The target was the nucleic acid binding OB-fold protein (tRNA/helicase-type) from Desulfatibacillum.

Target sequence: MEPEVWEKGCMESDRIRWCEDGRYVKACGRVIIIHTPPTKSGKRVMFITLEDARGLFDVTVFENVSKRCAKIVLSQTVLVVEGVVNRFGLRGVSILARNIRASRRAND

Starting minibinder sequence: DFIGFIEVKEVELPEGYVLQVALNKKDKVLSIFLQKGDDAIIINLYKDSLRVYPRNMKEGPDTGPSDDVSKEKIKKIIELAKKHFPELFEKFKQ

Computed backbone of the complex, before any changes:
């Protein structure tokens, strides 16, 4: 099933990439893949690639948020992420997650 | 394993390529990642369609789906993934 609009009031991925660094956003997407690579600090970091109707976006989840949200992230296919835009390199963009919840989907 | 609804396999290929295949078993989406250095192509397979996302990993994933990747290249990448991980393709079709 192709991606669709699951949650109202979210910013779409093709707009997120134009946001200034530090902007607070709310986004919704389907989980495509989750990476939890080792870190130098030993603290756990979770990288999530999500898909919405307009494309892909990435989310970075630091340990304190991942402790609260790991069950949701590992059990729910469509997530709502609130957080702060982090710009890196020339065109790189990630959302630094402050909160993650399951999408309620419009046709629940 | 602990993912529950996401199954992922990967293999290192010659010439520095890395192939990953991820299956979202709940939504029936199979994602193929072929990466060499900072360049990657992501192919998402759905029931009756696909999307292709060319990405540069150093610059981040800020592009939407693209029609600029040739059908021949897309077909080769899909066949490569199917050759290495046929069990994921069988699960995807179920």
């Amino acid at each position: 099933m192709e991606p669709e609009v699951w949650e109202k009031g979210c910013m779409e991925s093709d707009r997120i990439r134009w946001c200034e660094d530090g902007r607070y956003v709310k986004a919704c997407g389907r989980v495509i893949i989750i990476h939890t690579p080792p870190t130098k600090s030993g603290k756990r970091v979770m990288f999530i690639t999500l898909e919405d109707a307009r494309g892909l976006f990435d989310v970075t989840v630091f340990e304190n948020v991942s402790k609260r949200c790991a069950k949701i992230v590992l059990s729910q296919t469509v997530l709502v992420v609130e957080g702060v835009v982090n710009r890196f390199g020339l065109r790189g963009v990630s959302i630094l997650a402050r909160n993650i919840r399951a999408s309620r989907r419009a046709n629940d | 394993d602990f993912i529950g609804f996401i199954e992922v396999k990967e293999v290192e290929l010659p010439e520095g390529y890395v192939l990953q295949v991820a299956l979202n078993k709940k939504d029936k989406v199979l994602s193929i990642f072929l990466q060499k250095g900072d360049d990657a192509i992501i192919i998402n397979l759905y029931k009756d369609s696909l999307r292709v996302y060319p990405r540069n990993m150093k610059e981040g994933p800020d592009t939407g789906p693209s029609d600029d990747v040739s059908k021949e290249k897309i077909k080769k990448i899909i066949e490569l993934a199917k050759k290495h991980f046929p069990e994921l393709f069988e699960k995807f079709k179920q």

None of these binders was made or assayed, so every structure and binding effect here is a prediction.

## Step 1: F2K and F5N

After the binder substitutions F2K and F5N, predicted affinity was lower. F5, in a loop, had rested against target V31, L74, S75, Q76 and T77. Asparagine hydrogen-bonded to the S75 backbone but packed only against T77. Binder position 2, in strand 1, made no lasting contact either way, so the lost aromatic packing was the likelier cause. The starting design remained the incumbent, the best so far.

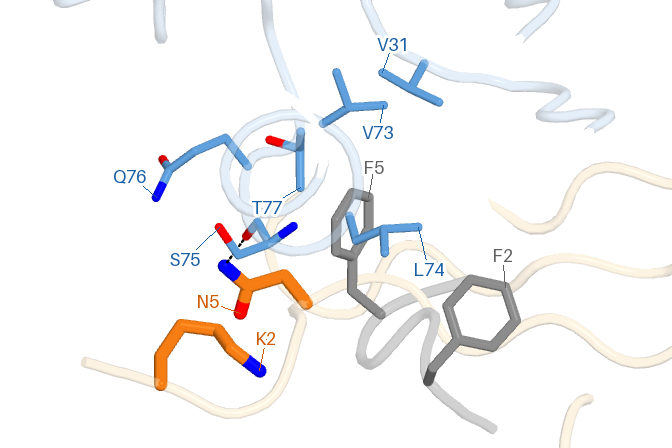
F5N and F2K, with target V31 and V73 to T77; old side chains are gray, new ones orange and target residues blue. These views use one predicted model apiece and draw its polar contacts as dashes; the discussion ignores those that don't recur across predictions.

## Step 2: F5G and Y53F

For binding, F5G with Y53F was predicted to be strongly detrimental. Glycine left a backbone hydrogen bond to target L74 in place of the ring's packing. In strand 6, binder Y53 had hydrogen-bonded to target E51 and lain against G55 and L56; phenylalanine, lacking the hydroxyl, kept only L56. Binder R51 exchanged its bond to the target A53 backbone for a salt bridge with E51. Either substitution could have been responsible, and both were dropped.

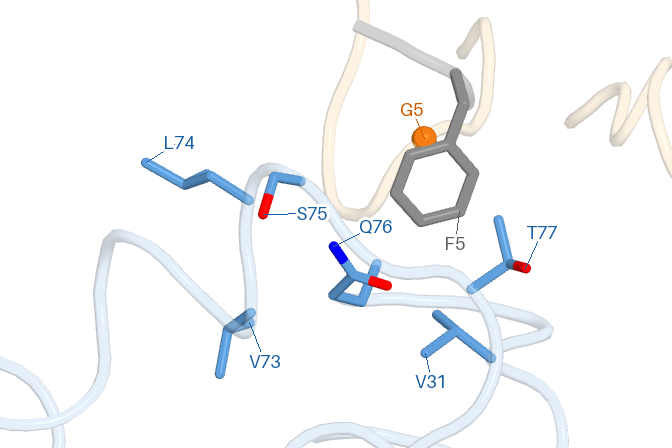
F5G, with target V31 and V73 to T77.

## Step 3: I6F and V29A

The modelled complex bearing I6F and V29A was likely looser than the incumbent's. Binder position 6, in strand 2, touched target V31 with either side chain. In strand 4, V29 had leaned on target R30, and the shorter alanine lost that contact. This may explain the decline, despite new packing between binder K26 and target T77. Neither was kept.

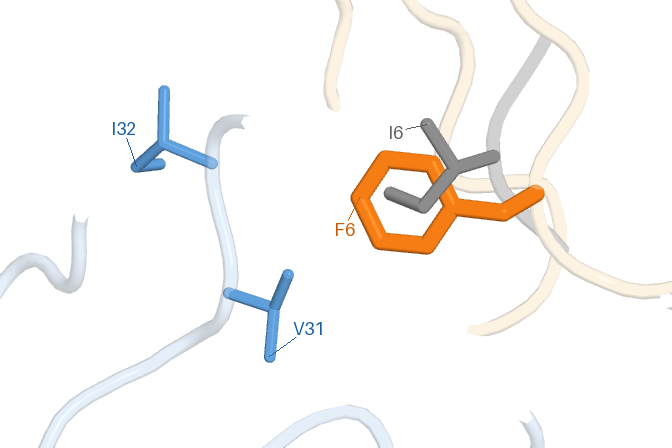
I6F, with target V31 and I32.

## Step 4: F5M and Y53Q

With F5M and Y53Q applied, the hold on the target was expected to weaken greatly. Flexible methionine never settled on the patch F5 had covered. Glutamine hydrogen-bonded to target D58 instead of engaging E51, G55 and L56. The binder shifted, losing hydrogen bonds from its D27 to target T77 and its N44 to target E51, which suggested that one or both rings had held it in register. The incumbent stood.

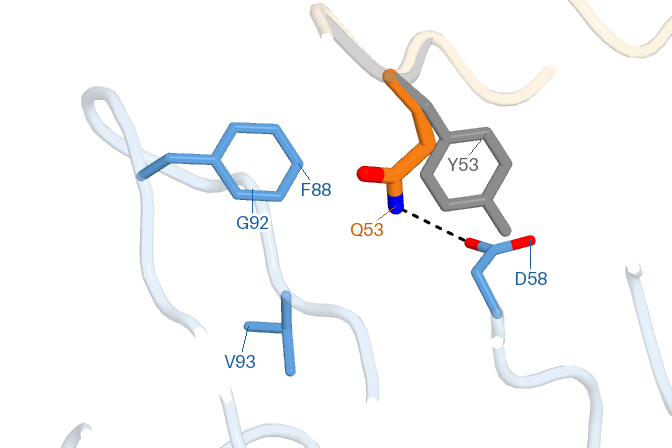
Y53Q, with target D58, F88, G92 and V93 and the old binder laid onto the new pose.

## Step 5: Q20M and R51N

The predicted binding outlook for Q20M with R51N was strongly negative. In strand 3, Q20 had only grazed target I33, whereas methionine packed against I33 and H35. But binder R51, in strand 6, had formed a salt bridge with target E2, rested on P3 and hydrogen-bonded to the A53 backbone. Short, neutral asparagine merely brushed target P3 and E51, a loss that probably outweighed the new packing. The pair was discarded.

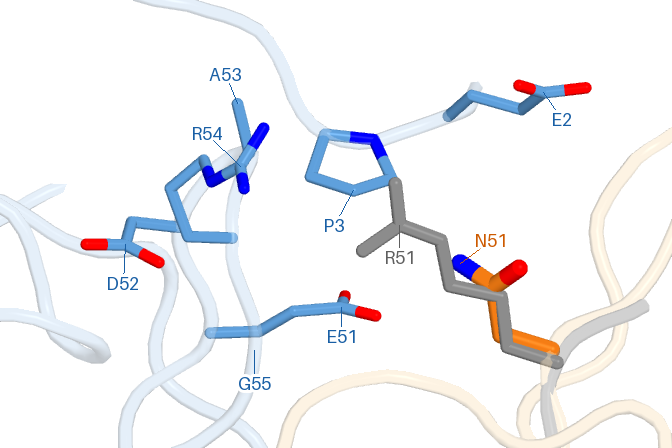
R51N, with target E2, P3 and E51 to G55.

## Step 6: K28N and E59D

After K28N and E59D, computed affinity was about the same. Binder position 28, in strand 4, lost a faint contact with target M1. The loop residue E59 had shared a backbone hydrogen bond with target G92, while aspartate only skimmed target R91. Neither original contact seemed essential, and the incumbent stayed.

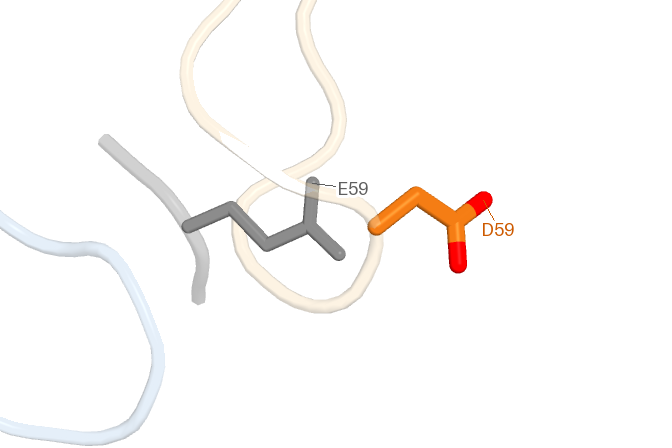
E59D, with the old binder laid onto the new pose and no target residue near enough to draw.

## Step 7: F5M and A22E

F5M with A22E was predicted to harm binding severely. The binder could not be placed reliably, leaving no new contacts to interpret. Its A22, in strand 3, had sat against target I33, where a larger, charged side chain would plausibly fit poorly, but the F5 ring was also gone. Neither substitution went forward.

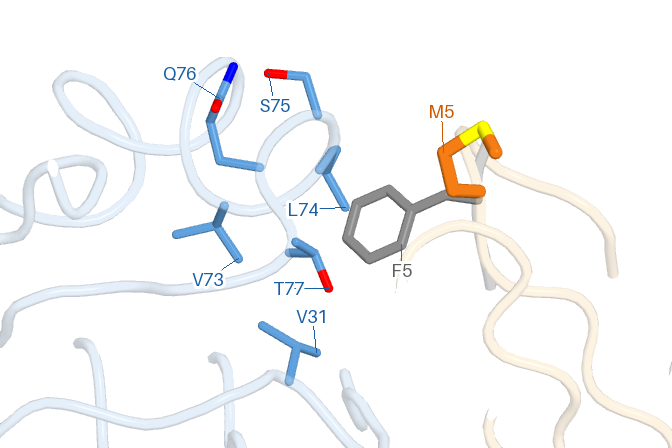
F5M laid onto the earlier design's pose, with target V31 and V73 to T77.

## Step 8: F2I and N44Y

With F2I and N44Y, the modelled complex was likely less tight than the incumbent's. Binder N44, in strand 5, had hydrogen-bonded to target E51; tyrosine lay against target I33 instead. Isoleucine reached target I34 and L74, where F2 had made no stable contact. The binder docked differently, so these hydrophobic contacts were not simple additions to the old interface. Both substitutions were dropped.

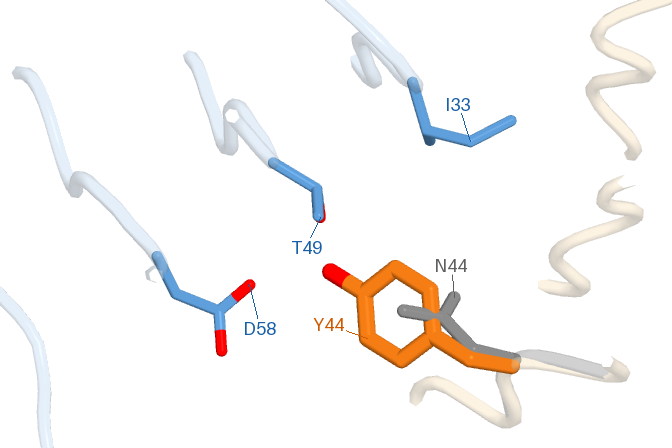
N44Y, with target I33, T49 and D58 and the old binder laid onto the new pose.

## Step 9: V29L and R51Y

When V29L and R51Y were applied, binding was expected to weaken sharply, and no dependable docking emerged. Tyrosine could not reproduce arginine's salt bridge to target E2, and leucine may have fitted target R30 less well than valine, though neither idea could be checked against new contacts. The incumbent was unchanged.

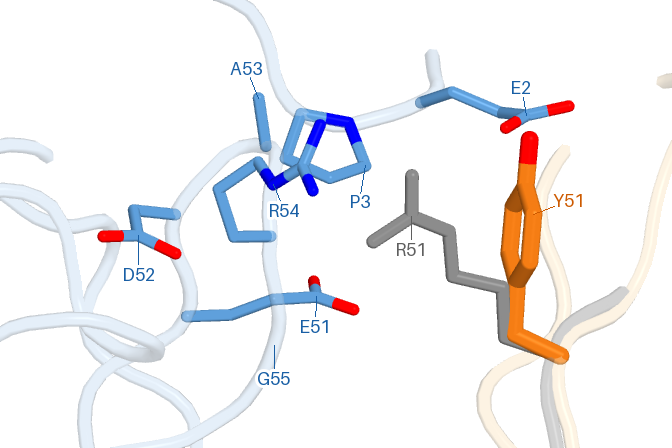
R51Y laid onto the earlier design's pose, with target E2, P3 and E51 to G55.

## Step 10: I6Y and R51W

For I6Y with R51W, the computed outlook was very poor, and the binder's placement was uncertain. Tyrosine put a bulkier, more polar group where I6 had met target V31, and tryptophan removed the positive charge facing target E2. That lost charge, shared with steps 5 and 9, was a reasonable suspect. Neither was retained.

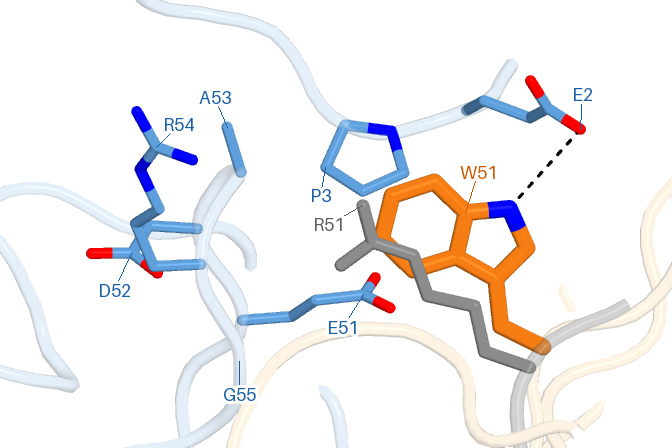
R51W, with target E2, P3 and E51 to G55.

## Step 11: A22Q and R55Y

After A22Q and R55Y, predicted affinity was far lower, with no trustworthy arrangement of the complex. Binder R55, in strand 6, had formed a salt bridge with target D58 that neutral tyrosine could not supply. Glutamine may also have crowded target I33, where alanine had fitted. The incumbent held.

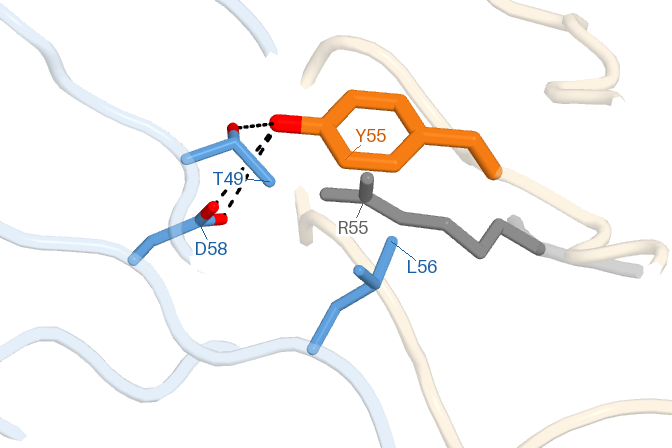
R55Y, with target T49, L56 and D58.

## Step 12: S49H and T63A

The loop substitutions S49H and T63A were predicted to be highly detrimental. Binder S49 had hydrogen-bonded to target E2, while T63 had scarcely reached target R17 and L56. Replacing serine's small hydroxyl with a ring seemed the likelier problem, but without a reliable model of the complex this remained a guess. Both were set aside.

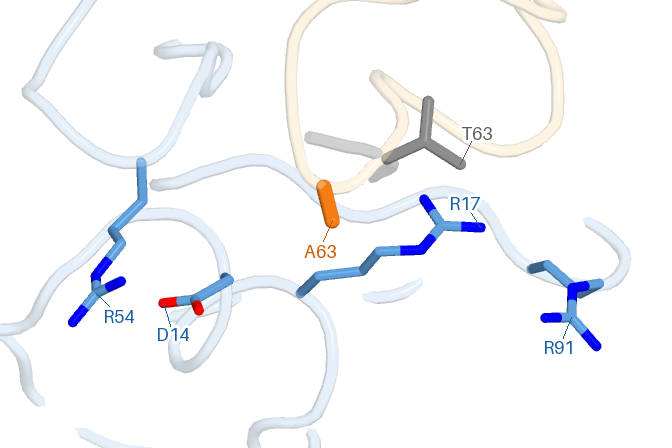
T63A, with target D14, R17, R54 and R91.

## Step 13: A22L and Y53L

The modelled complex carrying A22L and Y53L was likely much looser than the incumbent's. Binder L22 met target I32 and I34 rather than I33. Binder L53 kept target L56 but lost G55 and the hydrogen bond to E51, and binder R51 let go of the target A53 backbone. New contacts, including binder I6 against target L74, apparently could not compensate, and the pair was dropped.

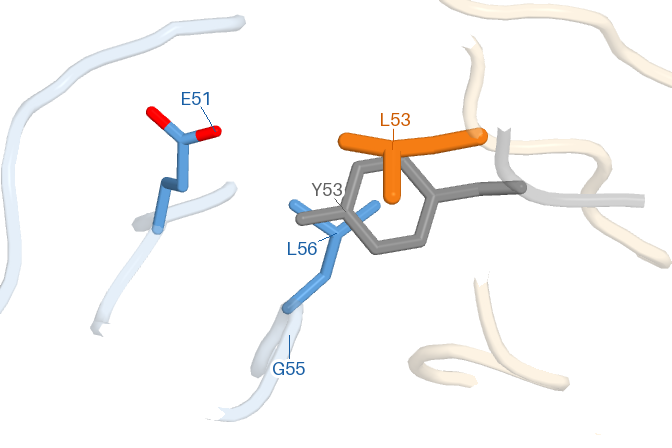
Y53L, with target E51, G55 and L56.

## Step 14: M57E and D62N

With M57E and D62N applied, the grip on the target was expected to strengthen. The binder's loop residue D62 had formed a salt bridge with target R91; asparagine instead lay against target R17 and made a backbone hydrogen bond with it. Binder position 57, also in a loop, had no persistent contact before or after. The R17 interaction was thus the visible explanation, though an indirect effect of M57E remained possible. This variant became the incumbent.

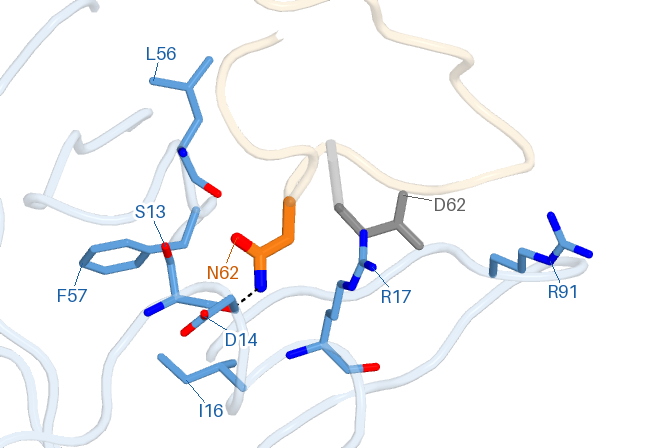
D62N, with target residues including D14, R17, L56 and R91.

## Step 15: I3Y and P54L

The predicted outlook for adding I3Y and P54L was positive. In strand 1, I3 had only grazed target L74, whereas tyrosine packed against I34 and H35 and hydrogen-bonded to the T36 backbone, a setting suited to a ring with a polar tip. Binder I6 also gained target I34, and binder D38 and D39 engaged target R91 through a backbone hydrogen bond and a salt bridge, respectively. Position 54 made no lasting contact either way, but removing proline may have regularized the binder's strand 6, so credit could not be divided. Both joined the incumbent.

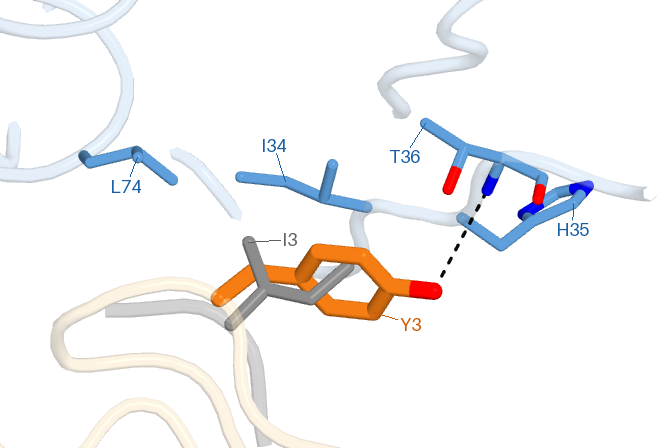
I3Y, with target I34, H35, T36 and L74.

## Step 16: R51V and N56D

After R51V and N56D, computed affinity was lower. Valine kept none of arginine's contacts with target E2, P3 and A53, and binder Y46 lost its packing against target M1, P3 and E51. The binder's loop position 56 retained its backbone hydrogen bond with target R91, making R51V the likelier cause. Neither was kept.

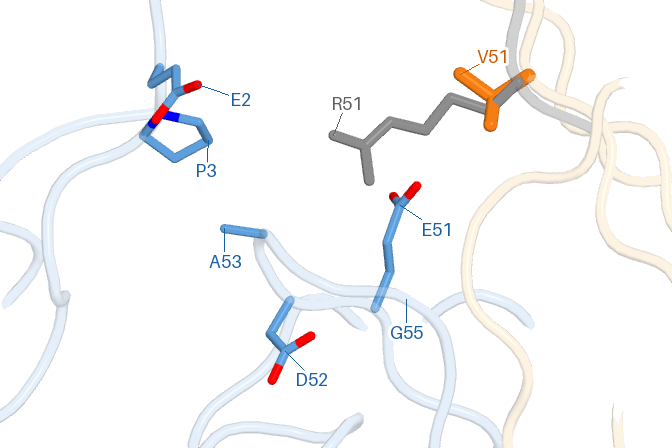
R51V, with target E2, P3, E51, D52, A53 and G55.

## The resulting design

The design with the best predicted binding was that of step 15, carrying I3Y, P54L, M57E and D62N.

Final sequence: DFYGFIEVKEVELPEGYVLQVALNKKDKVLSIFLQKGDDAIIINLYKDSLRVYLRNEKEGPNTGPSDDVSKEKIKKIIELAKKHFPELFEKFKQ

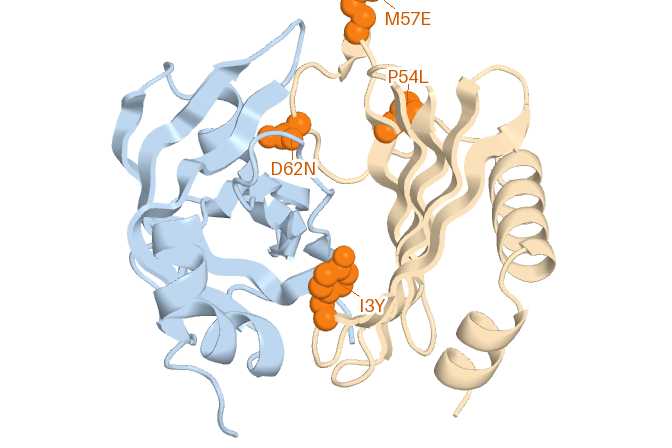
The final complex, with the target pale blue, the binder pale orange and side chains that differ from the start as orange spheres.

## What this target wants

The predictions favored hydrophobic cover over target V31 to I34 and around L74: an aromatic F5 on the binder, aliphatic I6 and V8, and a small A22, with V29 against target R30. They also favored matched partners for the target's acidic residues, with binder S49 and R51 facing E2, binder N44, Y46 and Y53 hydrogen-bonding to E51, and binder R55 pairing with D58. The gains came with binder Y3 reaching target I34 to T36 and binder N62 meeting target R17, each alongside a substitution that made no steady contact.

The predictions argued against removing the binder's F5 ring, replacing its R51 or Y53, or enlarging its A22, even when new packing appeared in exchange. Because substitutions always came in pairs, these recurring patterns are firmer guides than any single step.